The target is a HIRAN domain-containing protein from Finegoldia, possibly just one domain of it.

Target sequence: MADLTKKDDESLKNILIRNNRIENIPKSQGDIYLCECTLAHTTKIEKIEEVEASLKMGDKMIFYRELEDSSDHFAIRVETVNKIKLGYIPRQNNIVIARLMDAGKMIYGELSAKKLRGRWMRMNVKIFLHEI

Starting minibinder: MEKIKKLIEELKELLEEVQQLANKPYITKEDVERAFRLVENFFAIFIMLLRLIPPSDKELRKEVFNIMKQFAFYQEEVEKKIEKIKKQ

Predicted starting complex, target first:
């Protein structure tokens, strides 16, 4: 189609399949470090104290593109491997990551900092590209 | 460092090309094919650069990321033009 980075209904299915595979793939020393960011929209985490207690430094974070019903065309939802929604990649970092994901690159996060701040949690995530 | 510098210059050239496409009033079928090649080449070189530049070189990596952000912006502008052609 006309999408320069390949998108369509098939692309969404392939993103979900790749994300499942990436959660099962151990981190490789050859993985490419991209950047580190602070997650956005962390005020809506259910049972935040329990979620905070379950998080460990180095935990893998799974990224999902939100292609519909988003006010941000490049929105990326962040979950734990246990499907707990933590928040989003912030807008200043998301376009580059989104374009790489849309191009079929396997991208994941790694928890690098956390601090509970009442009803929200500050979390830093290092972002990596895994090449097969 | 000579290889990294040459690759950054190549990224900048690809950025200029996508800017030119984004600024054209009319996009031809040839332009669409060129746009696909530009995106493919840009991503390949960007990934090569991130592999070559140590994570500790934060200034150089920031420069490369800024180029990518600009490219992605103009890529979206070109995609909008292509979508308009499809609707006509």
């Amino acid at each position: 189609m006309a999408d320069l980075t390949k998108k369509d209904d098939e692309s969404l299915k392939n993103i979900l399949i790749r994300n499942n595979r990436i959660e099962n793939i151990p981190k490789s020393q050859g993985d490419i470090y991209l950047c580190e960011c602070t997650l956005a929209h962390t005020t809506k985490i259910e049972k935040i104290e329990e979620v905070e207690a379950s998080l460990k430094m180095g935990d893998k974070m799974i990224f999902y593109r939100e292609l519909e019903d988003s006010s941000d065309h490049f929105a990326i939802r962040v979950e734990t491997v246990n499907k707990i929604k933590l928040g989003y990649i912030p807008r200043q970092n998301n376009i580059v990551i989104a374009r790489l994901m849309d191009a079929g690159k396997m991208i994941y996060g790694e928890l690098s900092a956390k601090k509970l701040r009442g009803r929200w949690m500050r979390m830093n995530v290092k972002i990596f590209l895994h090449e097969i | 460092m000579e290889k990294i510098k040459k690759l950054i210059e190549e990224l900048k050239e690809l950025l200029e090309e996508v800017q030119q496409l984004a600024n054209k009033p009319y996009i031809t079928k040839e332009d669409v094919e060129r746009a696909f090649r530009l995106v493919e080449n840009f991503f390949a070189i960007f990934i090569m650069l991130l592999r070559l530049i140590p994570p500790s070189d934060k200034e150089l990596r920031k420069e490369v990321f800024n180029i990518m952000k600009q490219f992605a912006f103009y890529q979206e502008e070109v995609e909008k033009k292509i979508e308009k052609i499809k609707k006509q």

All structures and binding outcomes here are predictions from modelled complexes, not measurements.

Trial 1 applied F46M+R51H+E76D+K86F to the starting design, the initial running best. Binder Phe46 had rested on target Val96 and Leu100, while Arg51 touched target Ile32 and formed a salt bridge with Glu131. Binder Glu76 met target Phe74, and Lys86 grazed Ala2. Per the model, the substitutions probably impaired recognition severely, leaving no reliable binding geometry. Histidine is shorter than arginine and usually neutral, so a broken salt bridge may have contributed.

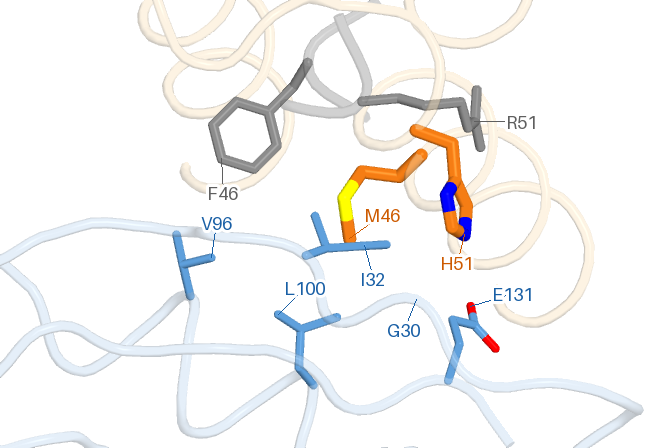
R51H and F46M near target Ile32, Val96, Leu100 and Glu131, with old side chains gray, new ones orange and target residues blue. Here and below, any dashes link polar atoms that lie close in one sampled model; the text follows the consensus of the predictions, so the two can differ.

Trial 2 was F43L+P55K+F65P+M68L. On the target, Phe43 had covered Thr5, Arg99 and Ala103, Pro55 met Tyr33, Phe65 touched Leu34 and Val96, and Met68 touched Val96. With these changes, predicted recognition deteriorated sharply, and the model could not place the binder with confidence. Proline lacks a backbone NH and may have disrupted the third helix.

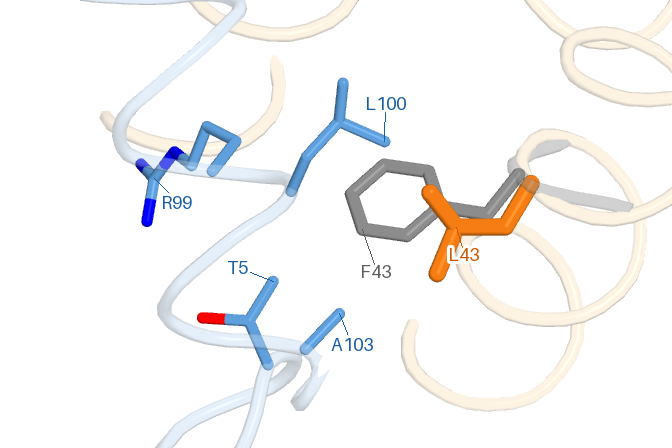
F43L laid onto the earlier pose, beside target Thr5, Arg99 and Ala103.

Trial 3, F43H+F46L+F65H+Q75N, replaced phenylalanines facing the target around Val96 and Ala103, along with Gln75, which lay against target Leu4 and Arg99. Owing to these substitutions, the modelled complex weakened greatly and had no dependable arrangement. Polar histidines probably suited this greasy surface poorly.

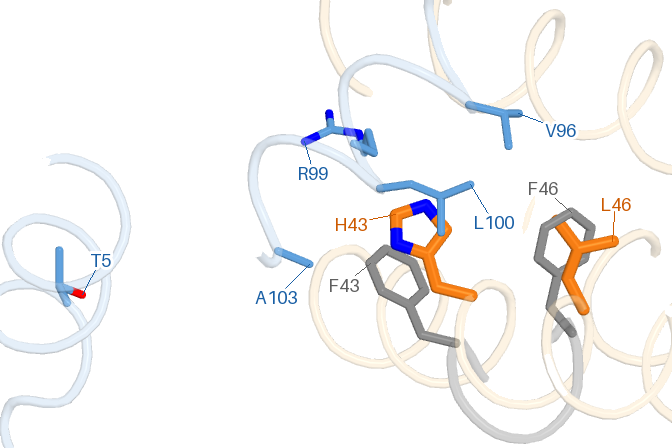
F43H and F46L near target Val96, Arg99, Leu100 and Ala103.

Trial 4 made V39Y+F43Q+R61F+F65I. Besides the phenylalanine contacts, this involved Val39, against target Leu4 and Thr5, and Arg61, which leaned on target Tyr33 and hydrogen-bonded to its backbone. Modelled with the target, the variant seemed a much weaker binder, with no trustworthy placement. Phenylalanine's side chain cannot make that hydrogen bond, one of several possible costs.

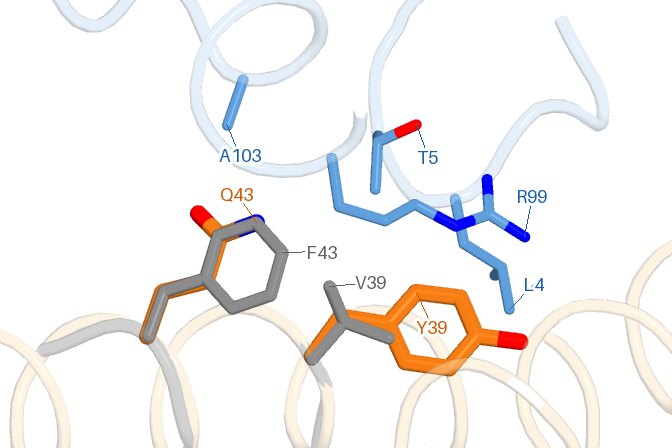
F43Q and V39Y on the earlier pose, near target Leu4, Thr5 and Arg99.

Trial 5, R51Y+R61N+Q75D+K86I, changed the arginines holding target Glu131 and Tyr33, plus the residues beside target Leu4 and Ala2. Per the model, recognition probably suffered badly, and the docking was uncertain. Tyrosine lacks Arg51's charge, and asparagine may have been too short to replace Arg61.

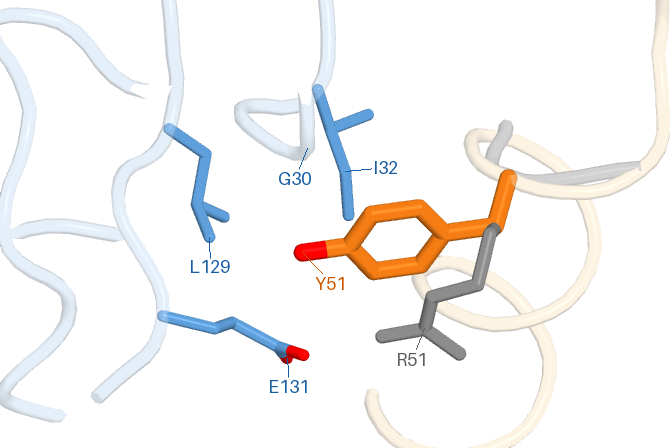
R51Y on the earlier pose, near target Ile32 and Glu131.

Trial 6 was F36W+F43L+R61N+Q75N. Phe36, like Gln75, had touched target Leu4, while Phe43 and Arg61 met target Arg99 and Tyr33 respectively. Predicted recognition deteriorated steeply, without a credible complex. Shorter side chains at 43, 61 and 75 may have left gaps.

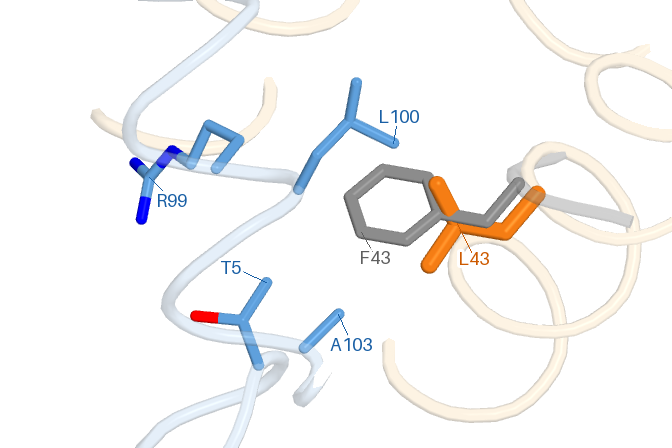
F43L on the earlier pose, near target Arg99, Leu100 and Ala103.

Trial 7 made L50V+R51E+F73R+Q75Y. Binder Leu50 had brushed target Ile32 and Leu34, and Phe73 target Ile95, while Arg51 and Gln75 met target Glu131 and Arg99. The changes greatly weakened the computed complex, leaving its geometry unresolved. Glu51 would put a negative charge near target Glu131, plausibly turning attraction into repulsion.

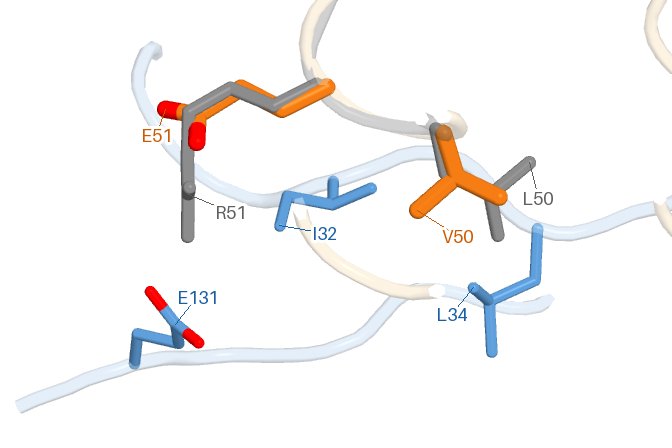
R51E and L50V on the earlier pose, near target Ile32, Leu34 and Glu131.

Trial 8 was R51K+F65L+Q75F+E79R. Alongside the familiar contacts with target Glu131, Val96 and Leu4, it altered Glu79. That residue paired with target Arg99, touched Leu4 and bonded to its backbone, and sat near the like-charged Asp3. In the model, the variant was apparently a far weaker binder, with no convincing fit. Arg79 may have repelled target Arg99.

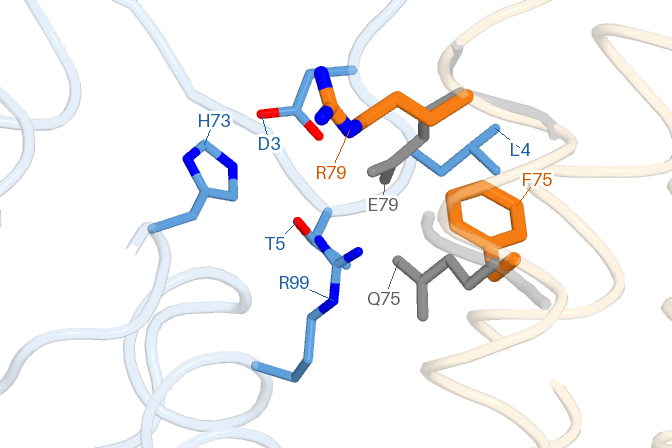
E79R and Q75F on the earlier pose, near target Asp3, Leu4 and Arg99.

Trial 9, F43L+R51I+F65T+Q75F, revisited residues touching target Ala103, Glu131, Val96 and Leu4, respectively. Per the model, it probably impaired recognition severely, and no placement was reliable. Losing both aromatic rings and a salt bridge was a likely burden.

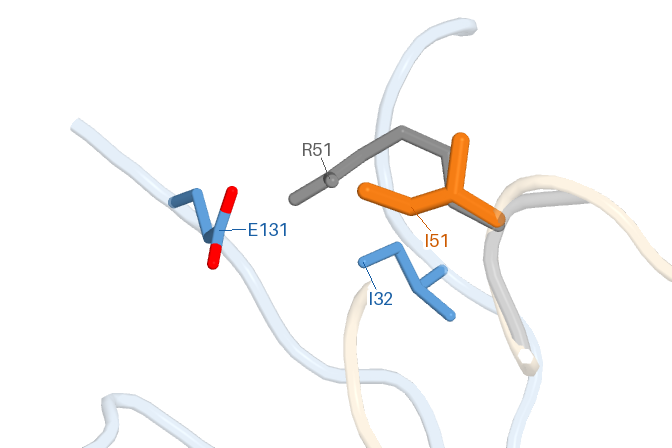
R51I on the earlier pose, beside target Ile32 and Glu131.

Trial 10 made F36H+L50Q+R51L+E76Y, where the old residues had met target Leu4, Leu34, Glu131 and Phe74. Predicted recognition deteriorated. Leu51 touched target Lys13 and Ile32, Tyr76 spread over Met1, His73, Phe74 and Arg99, and polar links appeared elsewhere. These apparently did not repay the lost Glu131 bridge and lost contacts with target Leu100, Ala103 and Lys105.

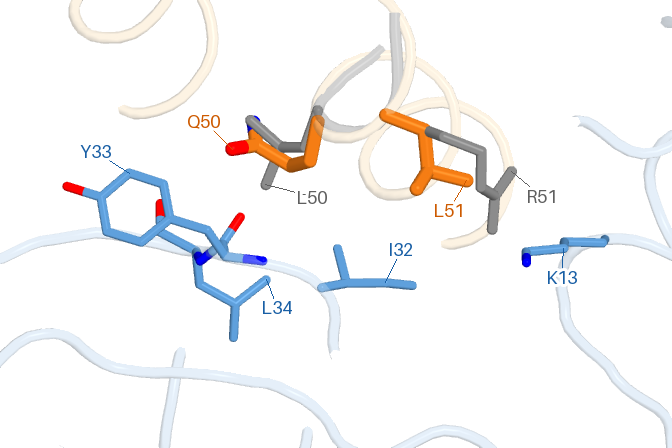
R51L and L50Q near target Lys13, Ile32 and Leu34, with the old binder laid onto the new pose.

Trial 11 was A35G+I47E+F65V+F73M. Ile47 had nestled against target Leu100, Lys105 and Leu129, while the others touched target Leu4, Val96 and, lightly, Ile95. Owing to the substitutions, the modelled complex weakened drastically and lacked a dependable geometry. Burying glutamate among leucines was probably costly, and glycine may have loosened the second helix.

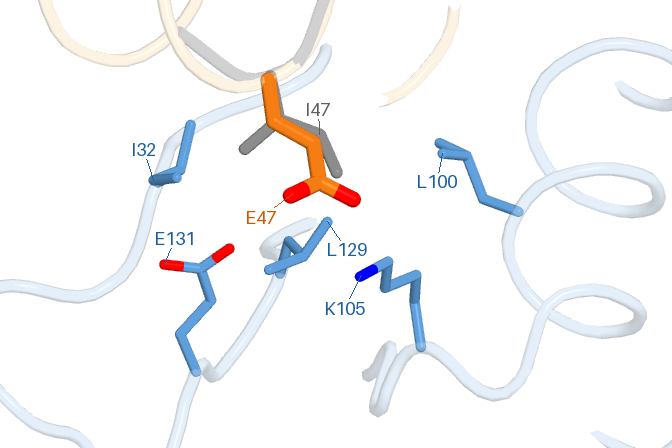
I47E on the earlier pose, near target Leu100, Lys105 and Leu129.

Trial 12 made A35I+F65M+A72Y+Q75R. Ala35 and Gln75 had touched target Leu4, Phe65 lay on Leu34 and Val96, and Ala72 met Ile95. Modelled with the target, the variant seemed about equal as a binder, so the starting design remained the running best. The binder shifted, with Met65 also reaching target Cys35 and Tyr72 meeting Val96 and Arg99. Positions 35 and 75 lost steady contact, suggesting their hold on Leu4 was replaceable.

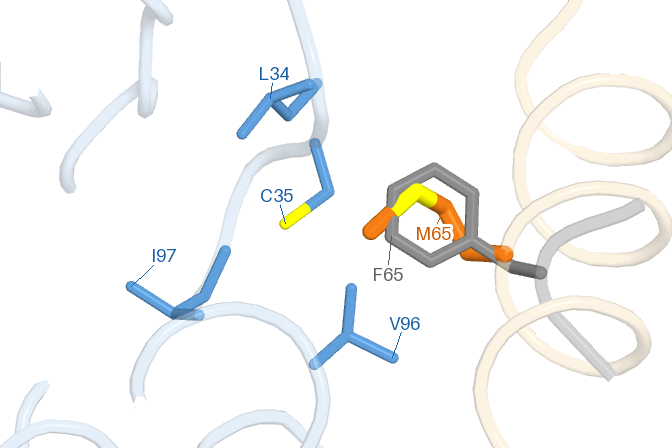
F65M near target Leu34, Cys35 and Val96.

Trial 13 was F65W+M68A+K69V+A72F. Phe65 and Met68 had shared target Val96, Lys69 hydrogen-bonded to the backbone of target Gln92, and Ala72 touched Ile95. Per the model, these substitutions probably enhanced recognition greatly, and the variant became the running best. Trp65 covered target Leu34, Cys35, Val96 and Ile97, Val69 met Ile95, and Phe72 spanned Ile95, Val96 and Arg99. Ala68 only skimmed Val96, and Glu76 gained a hydrogen bond to target His73. Fuller nonpolar coverage around Ile95 and Val96 was a likely reason, though no substitution was tested alone.

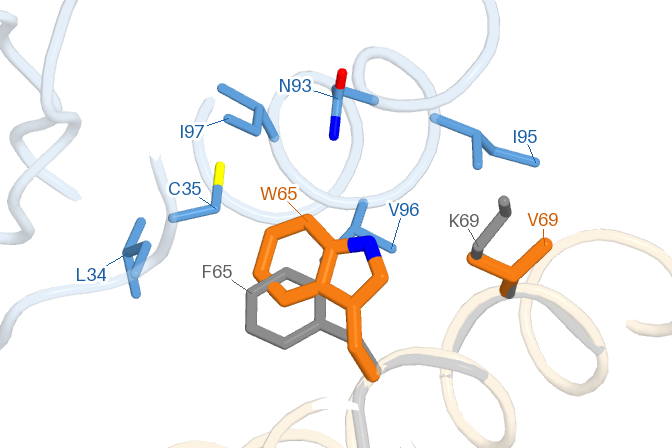
F65W and K69V near target Leu34, Ile95, Val96 and Ile97, with the old binder laid onto the new pose.

Trial 14 added K5E+R37N+E76D+E79D to this new running best. Binder Lys5 and Arg37 had no steady target contact, Glu76 engaged target His73 and Phe74, and Glu79 held Ala2, Leu4 and Arg99. Predicted recognition continued essentially unaltered, and the changes were not kept. The binder shifted, Asp76 retained its partners, and both aspartates paired with target Arg99. Preserving the charge apparently mattered more than Glu79's hold on Leu4.

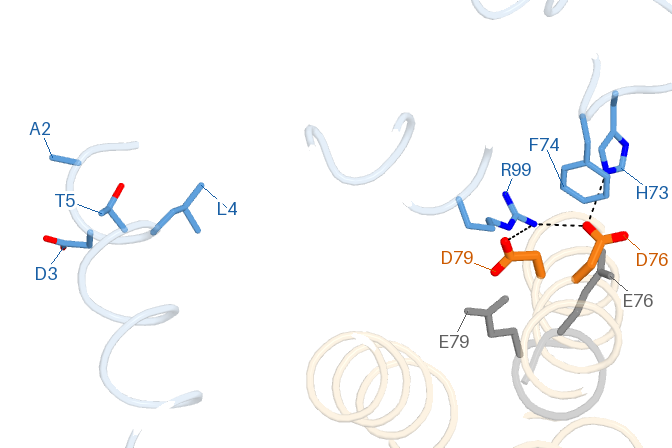
E76D and E79D near target Leu4, His73, Phe74 and Arg99.

Trial 15 made E10Q+M48F+R61F+W65T. Glu10 and Met48 lacked steady target contacts, Arg61 bonded to the backbone of target Tyr33 and Leu34, and Trp65 covered the patch around Val96. The substitutions greatly weakened the computed complex. Phe61 touched Leu34 without hydrogen bonding, Thr65 scarcely reached Val96, and Pro55 left Tyr33. Losing backbone bonds and hydrophobic bulk together probably explained the drop.

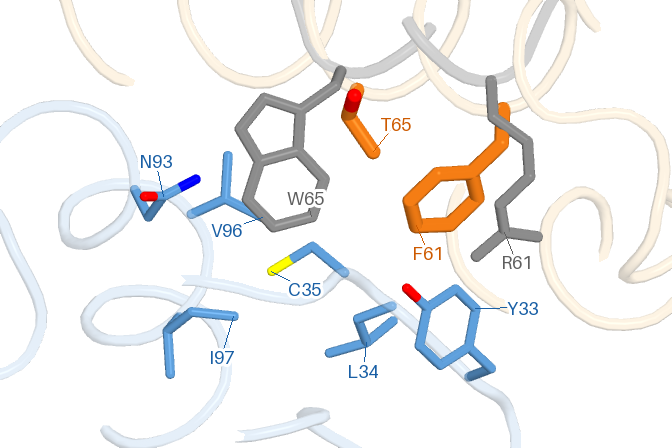
W65T and R61F near target Tyr33, Leu34 and Val96.

Trial 16 was E10D+E40I+F72Q+E79L. Glu10 and Glu40 had no consistent target partner, Phe72 covered target Ile95, Val96 and Arg99, and Glu79 paired with Arg99. The modelled variant appeared a much weaker binder. Gln72 kept the same neighbours and even hydrogen-bonded to Arg99, but its amide probably suited the nonpolar patch poorly. Leu79 lost the salt bridge, although Glu76 formed one instead.

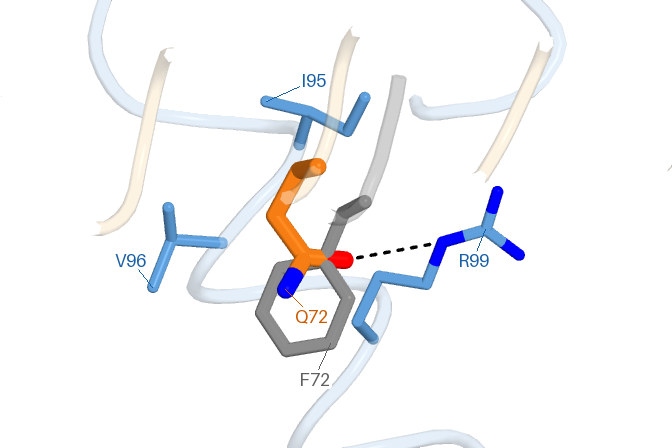
F72Q beside target Ile95, Val96 and Arg99.

Trial 17 made E40D+R61H+E76M+I82L. Glu40 had no steady contact, Arg61 held the target's Tyr33 and Leu34 backbone, Glu76 bonded to His73, and Ile82 touched Ala2 and Leu4. Per the model, this probably impaired recognition. The binder shifted, His61 bonded only to Leu34, Met76 kept only Phe74, and Leu82 lost contact. The missing bonds to Tyr33 and His73 may have contributed.

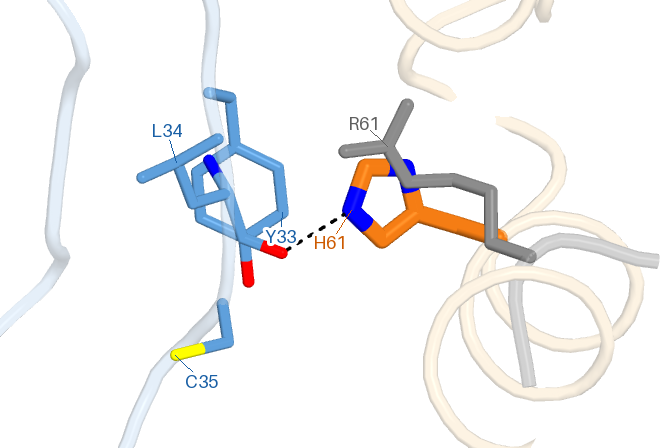
R61H beside target Tyr33, Leu34 and Cys35.

Trial 18 was I47L+W65F+F72I+K86R. Ile47 had touched target Leu100, Lys105 and Leu129, Trp65 and Phe72 surrounded target Val96, and Lys86 grazed Ala2. Predicted recognition improved, making this the running best. The binder shifted, Leu47 met target Ile32 and Leu129, and Leu50 settled against Leu34. Phe65 retained Leu34 and Val96, Ile72 kept its predecessor's partners, and Arg86 made no steady contact. A snugger fit was possible, but the contacts did not clearly explain the gain.

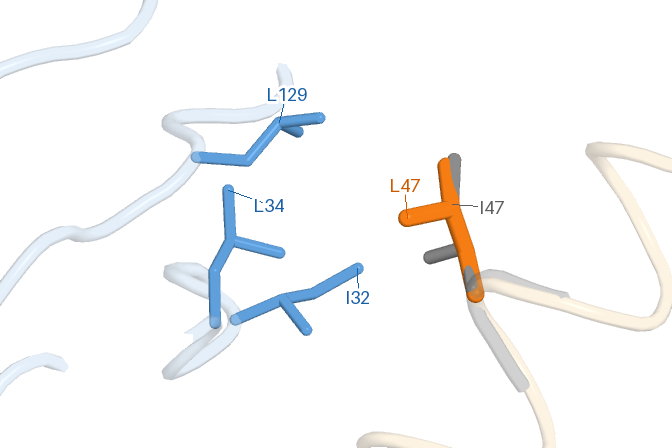
I47L near target Ile32, Leu34 and Leu129, with the old binder laid onto the new pose.

That design was the best overall, with a confidently modelled interface and far better predicted binding than the start. It carried I47L+M68A+K69V+A72I+K86R, with position 65 back to phenylalanine.

Final sequence: MEKIKKLIEELKELLEEVQQLANKPYITKEDVERAFRLVENFFAIFLMLLRLIPPSDKELRKEVFNIAVQFIFYQEEVEKKIEKIRKQ

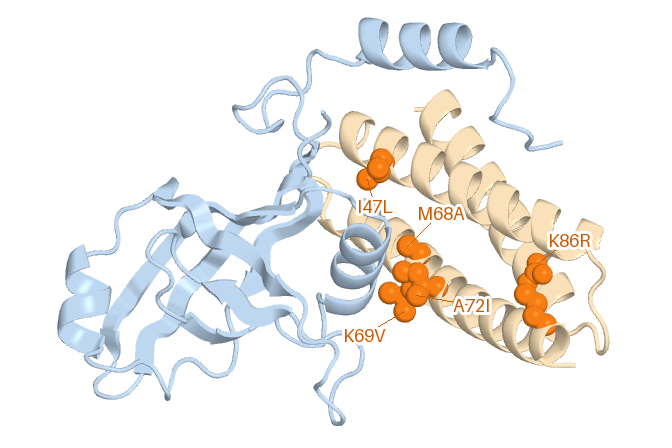
The final complex, with the target pale blue, the binder pale orange and side chains that differ from the start as orange spheres.

Although substitutions always came in groups, the predictions favored a consistent pattern: nonpolar coverage of the target's Ile95, Val96 and Leu100 helix and of nearby Ile32, Leu34 and Leu129. On the binder, that meant phenylalanine at 43 and 46, leucine at 47 and 50, an aromatic at 65, valine at 69, and isoleucine or phenylalanine at 72. Around this core, they favored Arg51 for target Glu131, Pro55 against Tyr33, Arg61 for the Tyr33 and Leu34 backbone, and acids at 76 and 79 for His73 and Arg99. Contacts with target Leu4 appeared dispensable. The predictions argued against polar or charged residues in the core, a small side chain or proline at 65, replacing either arginine, and reversing the charge at 51 or 79.